The target was a GGDEF domain-containing protein from an Acidobacteriota bacterium.

Target sequence: MLHESSERSCAIALQGRFGHAYTEDAFRYLLALERNRSARSGRAFLLLLVDLKEHTGIGVRIDPAAAAKIFSRLWGCLRETDSIGWYREERVAAALLPHVADPPRPDLCRRIRQRAGAALVDALPSPASQLLYVRVYQLQPRVKS

Starting antibody Fv (heavy chain H: and light chain L:, each numbered sequentially): VH: QVQLVQSGGGLVKPGGSLRLSCAASGFTSSNYMISWIRQAPGKGLEWVSDILLSTGSTEYADFVKGRLTISRDNVKNSMYLHMNSLRVEDTAVYYCARKRPGFDVWGQGTLVTVSA VL: EIVMTQSPGTLSLSPGETATLSCRASQMIRAVSLAWYQQRRGQAPRLLIYGASSRHTDTPDRFRGSGSGTDFILTISRLEPEDFAVYYCQYHNFWIATFGQGTKLEIK

Predicted structure:
Amino acid sequence: MLHESSERSCAIALQGRFGHAYTEDAFRYLLALERNRSARSGRAFLLLLVDLKEHTGIGVRIDPAAAAKIFSRLWGCLRETDSIGWYREERVAAALLPHVADPPRPDLCRRIRQRAGAALVDALPSPASQLLYVRVYQLQPRVKS
Amino acid sequence: QVQLVQSGGGLVKPGGSLRLSCAASGFTSSNYMISWIRQAPGKGLEWVSDILLSTGSTEYADFVKGRLTISRDNVKNSMYLHMNSLRVEDTAVYYCARKRPGFDVWGQGTLVTVSA
Amino acid sequence: EIVMTQSPGTLSLSPGETATLSCRASQMIRAVSLAWYQQRRGQAPRLLIYGASSRHTDTPDRFRGSGSGTDFILTISRLEPEDFAVYYCQYHNFWIATFGQGTKLEIK
Repeated sequence: MLHESSERSCAIALQGRFGHAYTEDAFRYLLALERNRSARSGRAFLLLLVDLKEHTGIGVRIDPAAAAKIFSRLWGCLRETDSIGWYREERVAAALLPHVADPPRPDLCRRIRQRAGAALVDALPSPASQLLYVRVYQLQPRVKS
Repeated sequence: QVQLVQSGGGLVKPGGSLRLSCAASGFTSSNYMISWIRQAPGKGLEWVSDILLSTGSTEYADFVKGRLTISRDNVKNSMYLHMNSLRVEDTAVYYCARKRPGFDVWGQGTLVTVSA
Repeated sequence: EIVMTQSPGTLSLSPGETATLSCRASQMIRAVSLAWYQQRRGQAPRLLIYGASSRHTDTPDRFRGSGSGTDFILTISRLEPEDFAVYYCQYHNFWIATFGQGTKLEIK
């Protein structure tokens, strides 16, 4: 058994170089955990995504300076129970927003998208600011008849 | 340099209507969110609504219940709070403020008095 | 869900003294989501502190914010006559924005 600190190695693997942001592997693990909680409870949760697209459909790399600003701005709007990290490393930033009201407000995704957009206003210099897109998904357990 | 200048307001009877105006100057972008915040006499601050200037997307506090609506005119860099079916408890000073993420620019406030 | 409770409701002090204003959240919050505002009589509020401890542009250095978790403090050293006003704390996140009820700082 290697003496490298497994607990420290685990913590490093869970959080990357942008403060509180999880690496892609760690964030996707948390997302999988939340899908399981949602399936057991029947309650929805939200996934917020931020990326840069040059024109319709084509995403671009989020360089370290842009990533730091994006994560910092979103972090200021998160609850204690929310998580932030990479959905796709250096391409898609994400936040995991569990514990939405039951039933969810009809306009919840739009409200969160607007607030995230406002949090990111002027976070990036031109022209990168014009490429920034925010999407919010409400995820629910599958319901079979 | 960055300013929000308000106008409108006044005295109205219950059930009446008013339109408040908020004009922005010195803003370099339309990507800001503007909020309406009110303060009843002798009371604290209460959030009413938001609008994202770039898209016109709006959001309202639950107590509004469709009686207050917000709109924008990007050409004039202005936004409006349309107030309908006013009640005595709507009596307050109404502020517009830029959200980022705290409220870093405030209008001077506009008094709305709803009295029988 | 989150309620911001300020204390004291009124604080009576003299110029030159130090004021300590408290803001308590009903549950743990992230400090980056907390702001403080000053409202002088007859004026609009103005932002003093954001992120619990960062001074906004033109905020004098005698204003200091601190705290974490559920308990946040605004300290105003060497009170000037213009500092006698009402102070509000505010919490925000993607779901809510809520103000405390205010602390009135009045001249003794």

All structures and binding effects described here came from computation, not from measurement.

The first candidate carried L:V32E, in CDR-L1, where the valine had rested against W75 and G76 on a target helix. Predicted binding was much stronger, and this became the working design. The glutamate lay against target S72 and W75, while H:P101, L:N93 and L:F94 picked up contacts with R73, C77 and A119, respectively. A negative charge may suit this arginine-rich surface, but the glutamate formed no salt bridge, so closer seating of the surrounding loops is also a plausible reason.

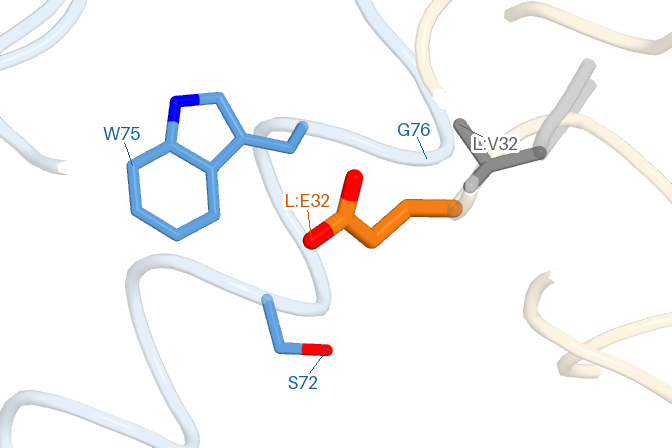
L:V32E beside target S72, W75 and G76, with the old side chain in gray, the new one in orange and target residues in blue. Here and below, any dashes link polar atoms that lie close in one sampled model; the discussion ignores those that don't recur across predictions.

Next came H:D50E together with H:T55N, both in CDR-H2. The aspartate had formed a salt bridge with target R115, and the threonine had hydrogen-bonded to Q114. By the score, the candidate was about level with the working design, and it was not kept. Both new residues reproduced those interactions, although L:F94 lost its backbone hydrogen bond to R115. Acid for acid and polar for polar apparently preserved what mattered.

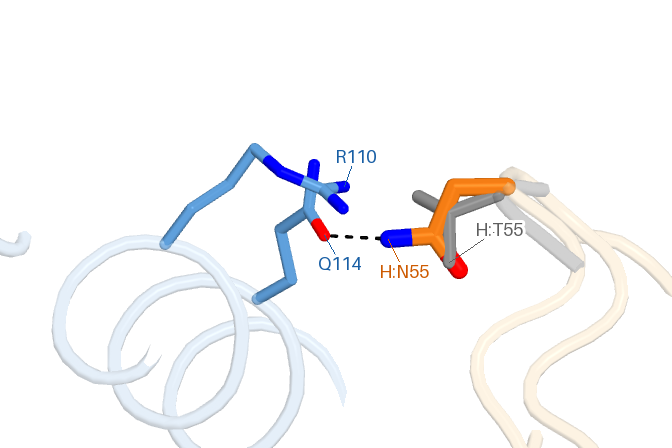
H:T55N with target R110 and Q114.

L:Y91F removed the hydroxyl from a CDR-L3 tyrosine that had touched and hydrogen-bonded to E80, in a target loop. The model rated this candidate less likely to bind, and the tyrosine stayed. Phenylalanine made no lasting contact with the target. L:S33 gained a hydrogen bond to the G76 backbone, but contacts with E80, L78 and A119 fell away elsewhere. The hydroxyl probably helped to hold the light chain against this loop.

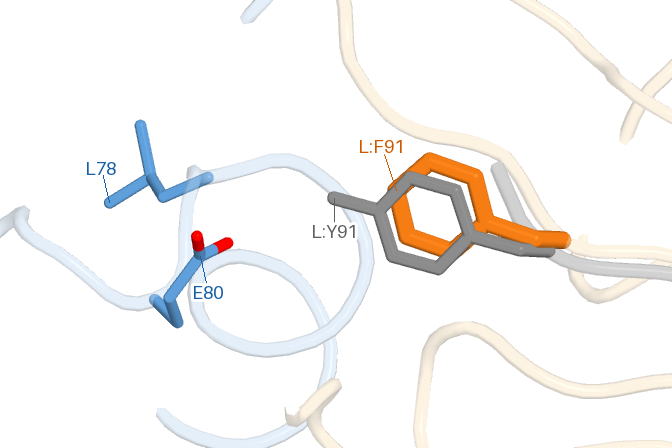
L:Y91F with target L78 and E80.

H:T58Y put a large aromatic side chain on a CDR-H2 residue whose backbone had hydrogen-bonded to target R111. Predicted binding hardly moved, and the edit was dropped. Tyrosine kept the same bond and added nothing, as might be expected where the interaction runs through the main chain.

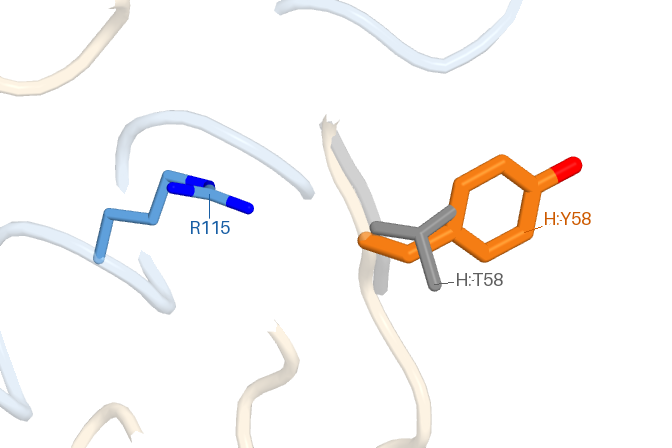
H:T58Y with target R115.

With H:D50Y, a tyrosine replaced the aspartate paired with target R115. The candidate was far inferior by the score and was discarded. The model could not place it on the target with confidence, so no new contacts could be read. Loss of the negative charge, extra bulk or both may have been responsible.

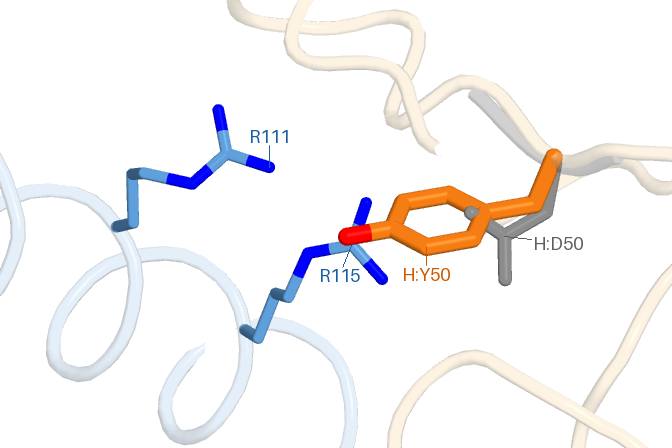
H:D50Y, laid onto the earlier design's pose, with target R111 and R115.

L:H92Q changed a CDR-L3 histidine that had lain against target G76 and hydrogen-bonded to its backbone. Predicted binding was stronger, and the candidate took over as the working design. Yet the glutamine only grazed G76. The contacts did not explain the gain, though they suggested that the histidine's hydrogen bond was dispensable.

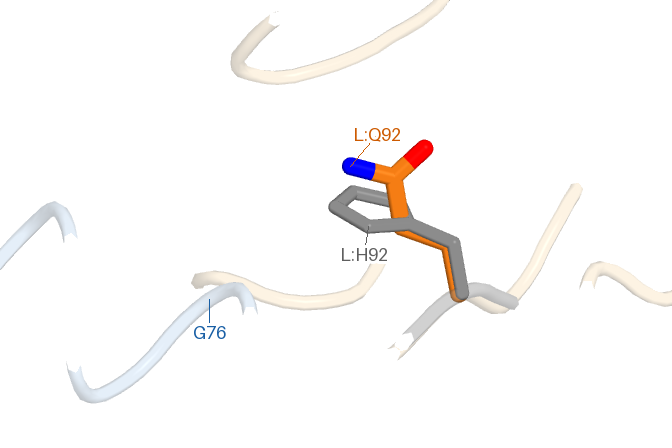
L:H92Q with target G76.

H:S57G and L:N93Y were tried together. The CDR-H2 serine had hydrogen-bonded to target R115, and the CDR-L3 asparagine had touched C77. This pair was much less likely to bind, by the model, and neither edit was retained. Glycine scarcely reached R115, while tyrosine contacted C77 and R79. Despite some new packing by L:F94 and L:W95, the hydrogen bonds from L:R30 to L78 and from L:Y91 to E80 disappeared, and H:K99 came close to the like-charged R115. The tyrosine may have displaced the light chain, or the glycine loosened CDR-H2; the two effects could not be separated.

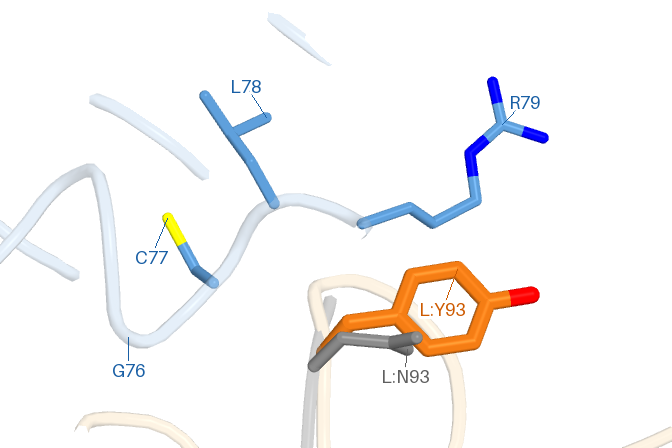
L:N93Y with target G76, C77, L78 and R79.

H:D50I placed a branched hydrophobic residue at the position that formed a salt bridge with target R115. Predicted binding was far weaker, so the aspartate remained. Again, no reliable bound arrangement emerged. Isoleucine is much smaller than tyrosine, and glutamate had been tolerated alongside H:T55N, which pointed to the missing negative charge as the likely common cause.

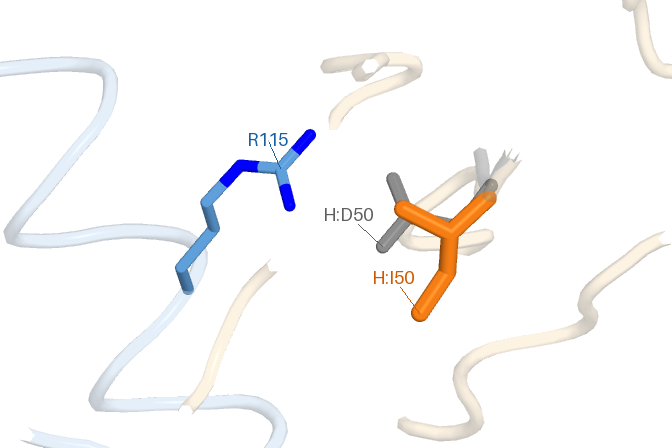
H:D50I, laid onto the earlier design's pose, with target R115.

In CDR-L1, L:M28I replaced a methionine that had only brushed target E80. The score did not meaningfully separate this candidate from the working design, which stood. Isoleucine was just as distant, and the position seemed too peripheral for a hydrophobic swap to matter.

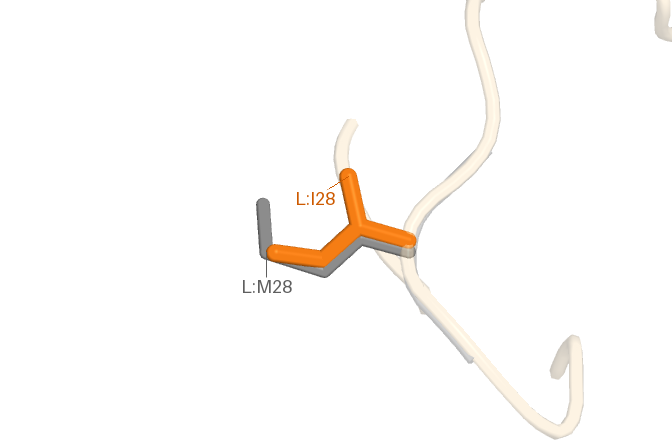
L:M28I, with no target residue near enough to be drawn.

Another candidate combined H:S57N with L:S33T. The heavy-chain serine had hydrogen-bonded to target R115, while the light-chain serine, in CDR-L1, had been in marginal contact with W75, G76 and E80. The result was superior by the score, and both edits entered the working design. Asparagine packed against R111 and R115 and hydrogen-bonded to Q114, R115 and the R111 backbone, and threonine settled against G76. Elsewhere, L:F94 lost touch with A119 and H:K99 approached R115. An amide that both donates and accepts hydrogen bonds plausibly suited this polar helix face, and threonine's methyl may have filled space beside the glycine, but neither edit was tested alone.

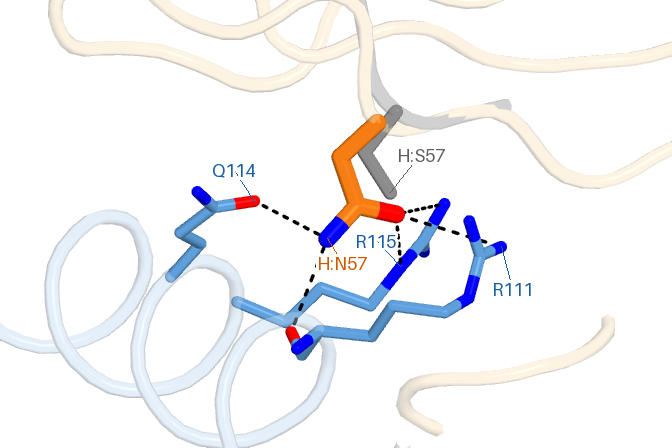
H:S57N with target R111, Q114 and R115.

H:Y32N shortened a CDR-H1 tyrosine that had lain against target V121 and D122 and hydrogen-bonded to the latter. The model found the candidate about as likely to bind as the working design, and it was set aside. Asparagine had no steady contact, and H:M33 left A118, but L:F94 reached A119 and L:W95 reached L78. Either the tyrosine contributed little or these small gains made up for it.

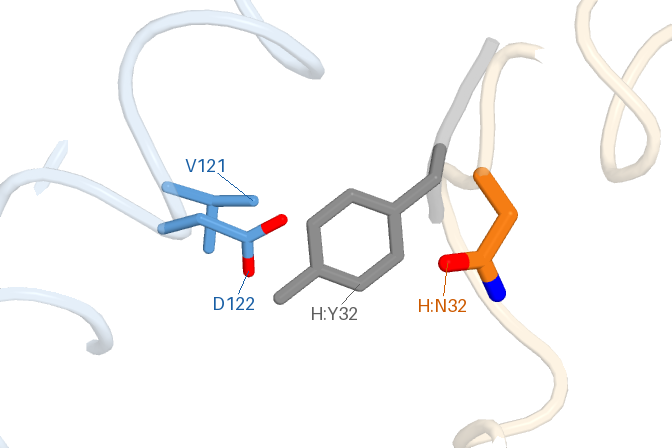
H:Y32N with target V121 and D122.

H:Y32K, at the same tyrosine beside V121 and D122, was paired with L:F94P. The CDR-L3 phenylalanine had packed among target C77, L78, R115 and A116, with its backbone hydrogen-bonded to R115 and to the main chain of C77. Predicted binding became much weaker, and both edits were rejected. The model gave no trustworthy placement for the complex. Proline, which lacks a backbone NH and constrains the loop, was the likelier cause, given that H:Y32 had proved replaceable. Even so, harm from a lysine on this positively charged target could not be excluded.

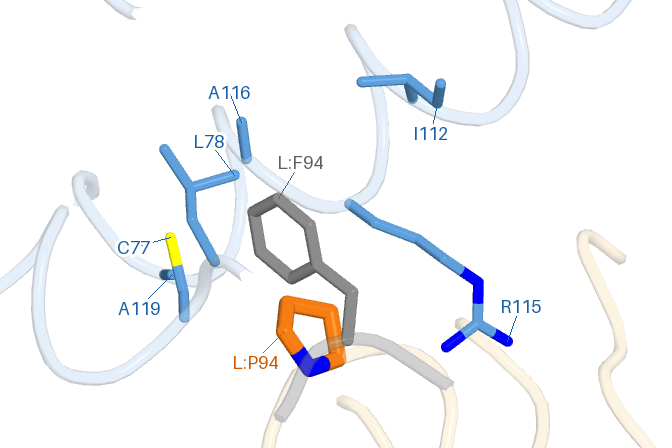
L:F94P with target C77, L78, I112, R115, A116 and A119.

L:I29F, at a CDR-L1 residue on the fringe of target E80, came with L:F94L, at the phenylalanine lodged between the C77 and R115 helices. The candidate was neither clearly superior nor inferior by the score and was not adopted. L:F29 remained peripheral. Leucine kept the packing partners and backbone hydrogen bonds of L:F94, although H:M33 and L:N93 lost contact with R115 and C77, respectively. The site appeared to need a hydrophobic side chain on an ordinary backbone, not specifically an aromatic ring.

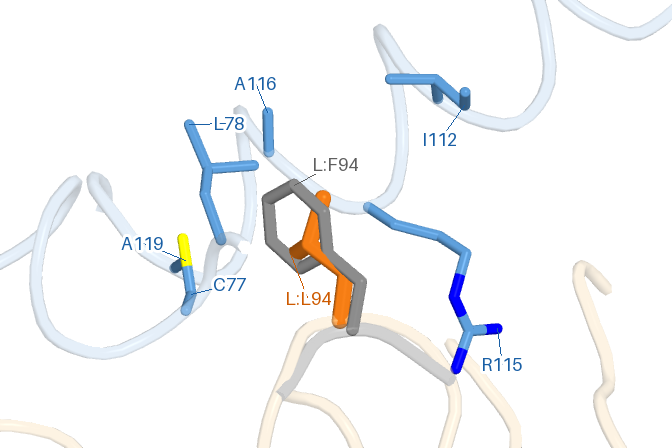
L:F94L with target C77, L78, I112, R115, A116 and A119.

L:R30K kept the positive charge of a CDR-L1 arginine that had lain against target W75 and E80 and hydrogen-bonded to the backbones of L78, R79 and D82. By the model, binding was less likely, and the arginine was retained. Lysine still touched W75 and formed a salt bridge with E80, but the backbone bonds were gone. Arginine's flat guanidinium group can donate to several carbonyls at once, which the new ion pair apparently could not replace.

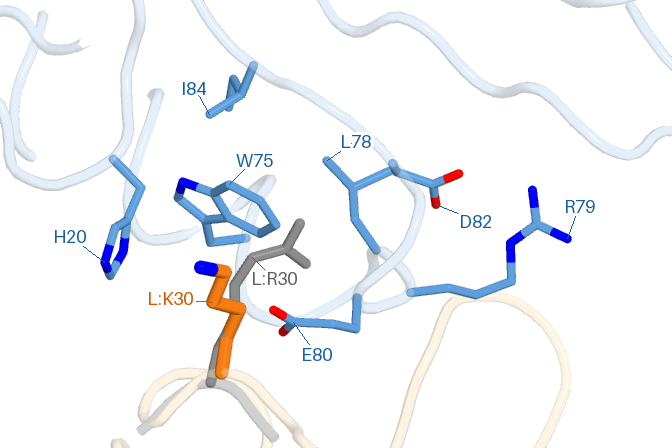
L:R30K with target W75, L78, R79, E80 and D82.

H:Y32H put a smaller ring in place of the tyrosine that contacted target V121 and D122. Predicted binding was essentially unchanged, as was the working design. Histidine held no stable contact, and H:N31 and H:M33 lost V121 and A118, while H:R100, L:F94 and L:W95 gained packing on D122, A119 and L78. As with asparagine, this edge of the interface seemed able to readjust at little cost.

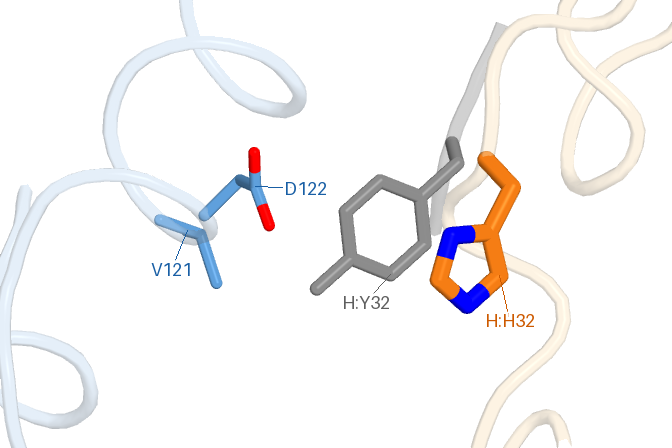
H:Y32H with target V121 and D122.

The best design overall carried L:V32E, L:H92Q, H:S57N and L:S33T. Its predicted binding was much stronger than that of the starting antibody, and its interface was modelled with confidence.

Final sequence: VH: QVQLVQSGGGLVKPGGSLRLSCAASGFTSSNYMISWIRQAPGKGLEWVSDILLSTGNTEYADFVKGRLTISRDNVKNSMYLHMNSLRVEDTAVYYCARKRPGFDVWGQGTLVTVSA VL: EIVMTQSPGTLSLSPGETATLSCRASQMIRAETLAWYQQRRGQAPRLLIYGASSRHTDTPDRFRGSGSGTDFILTISRLEPEDFAVYYCQYQNFWIATFGQGTKLEIK

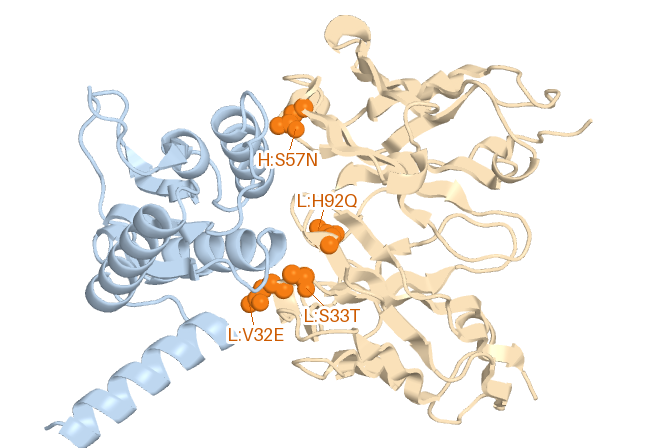
The whole final complex, with the target in pale blue, the binder in pale orange and side chains that differ from the start as orange spheres.

The predictions favored a binder that spanned two target helices and the loop from L78 to D82. On the R111 to R115 face, they called for acidic and polar partners: a carboxylate at H:50 for R115, with H:E59 pairing with R105 and R111, and hydrogen-bonding side chains at H:55 and H:57. Between the helices, they favored phenylalanine or leucine at L:94, with its backbone free to bond to C77. The loop was best served by arginine at L:30 and tyrosine at L:91, although the tyrosine's bond to E80 was not evident in the final model. Around S72, W75 and G76, glutamate at L:32 gave the largest predicted gain and glutamine at L:92 a further one, while threonine at L:33 was supported only in combination with H:N57.

The edits tried at H:58, L:28 and L:29 made little difference, as did asparagine or histidine at H:32. The predictions argued against uncharged, hydrophobic replacements at H:50, lysine at L:30 and removal of the L:91 hydroxyl. They also disfavored H:S57G with L:N93Y and H:Y32K with L:F94P, each judged only as a pair.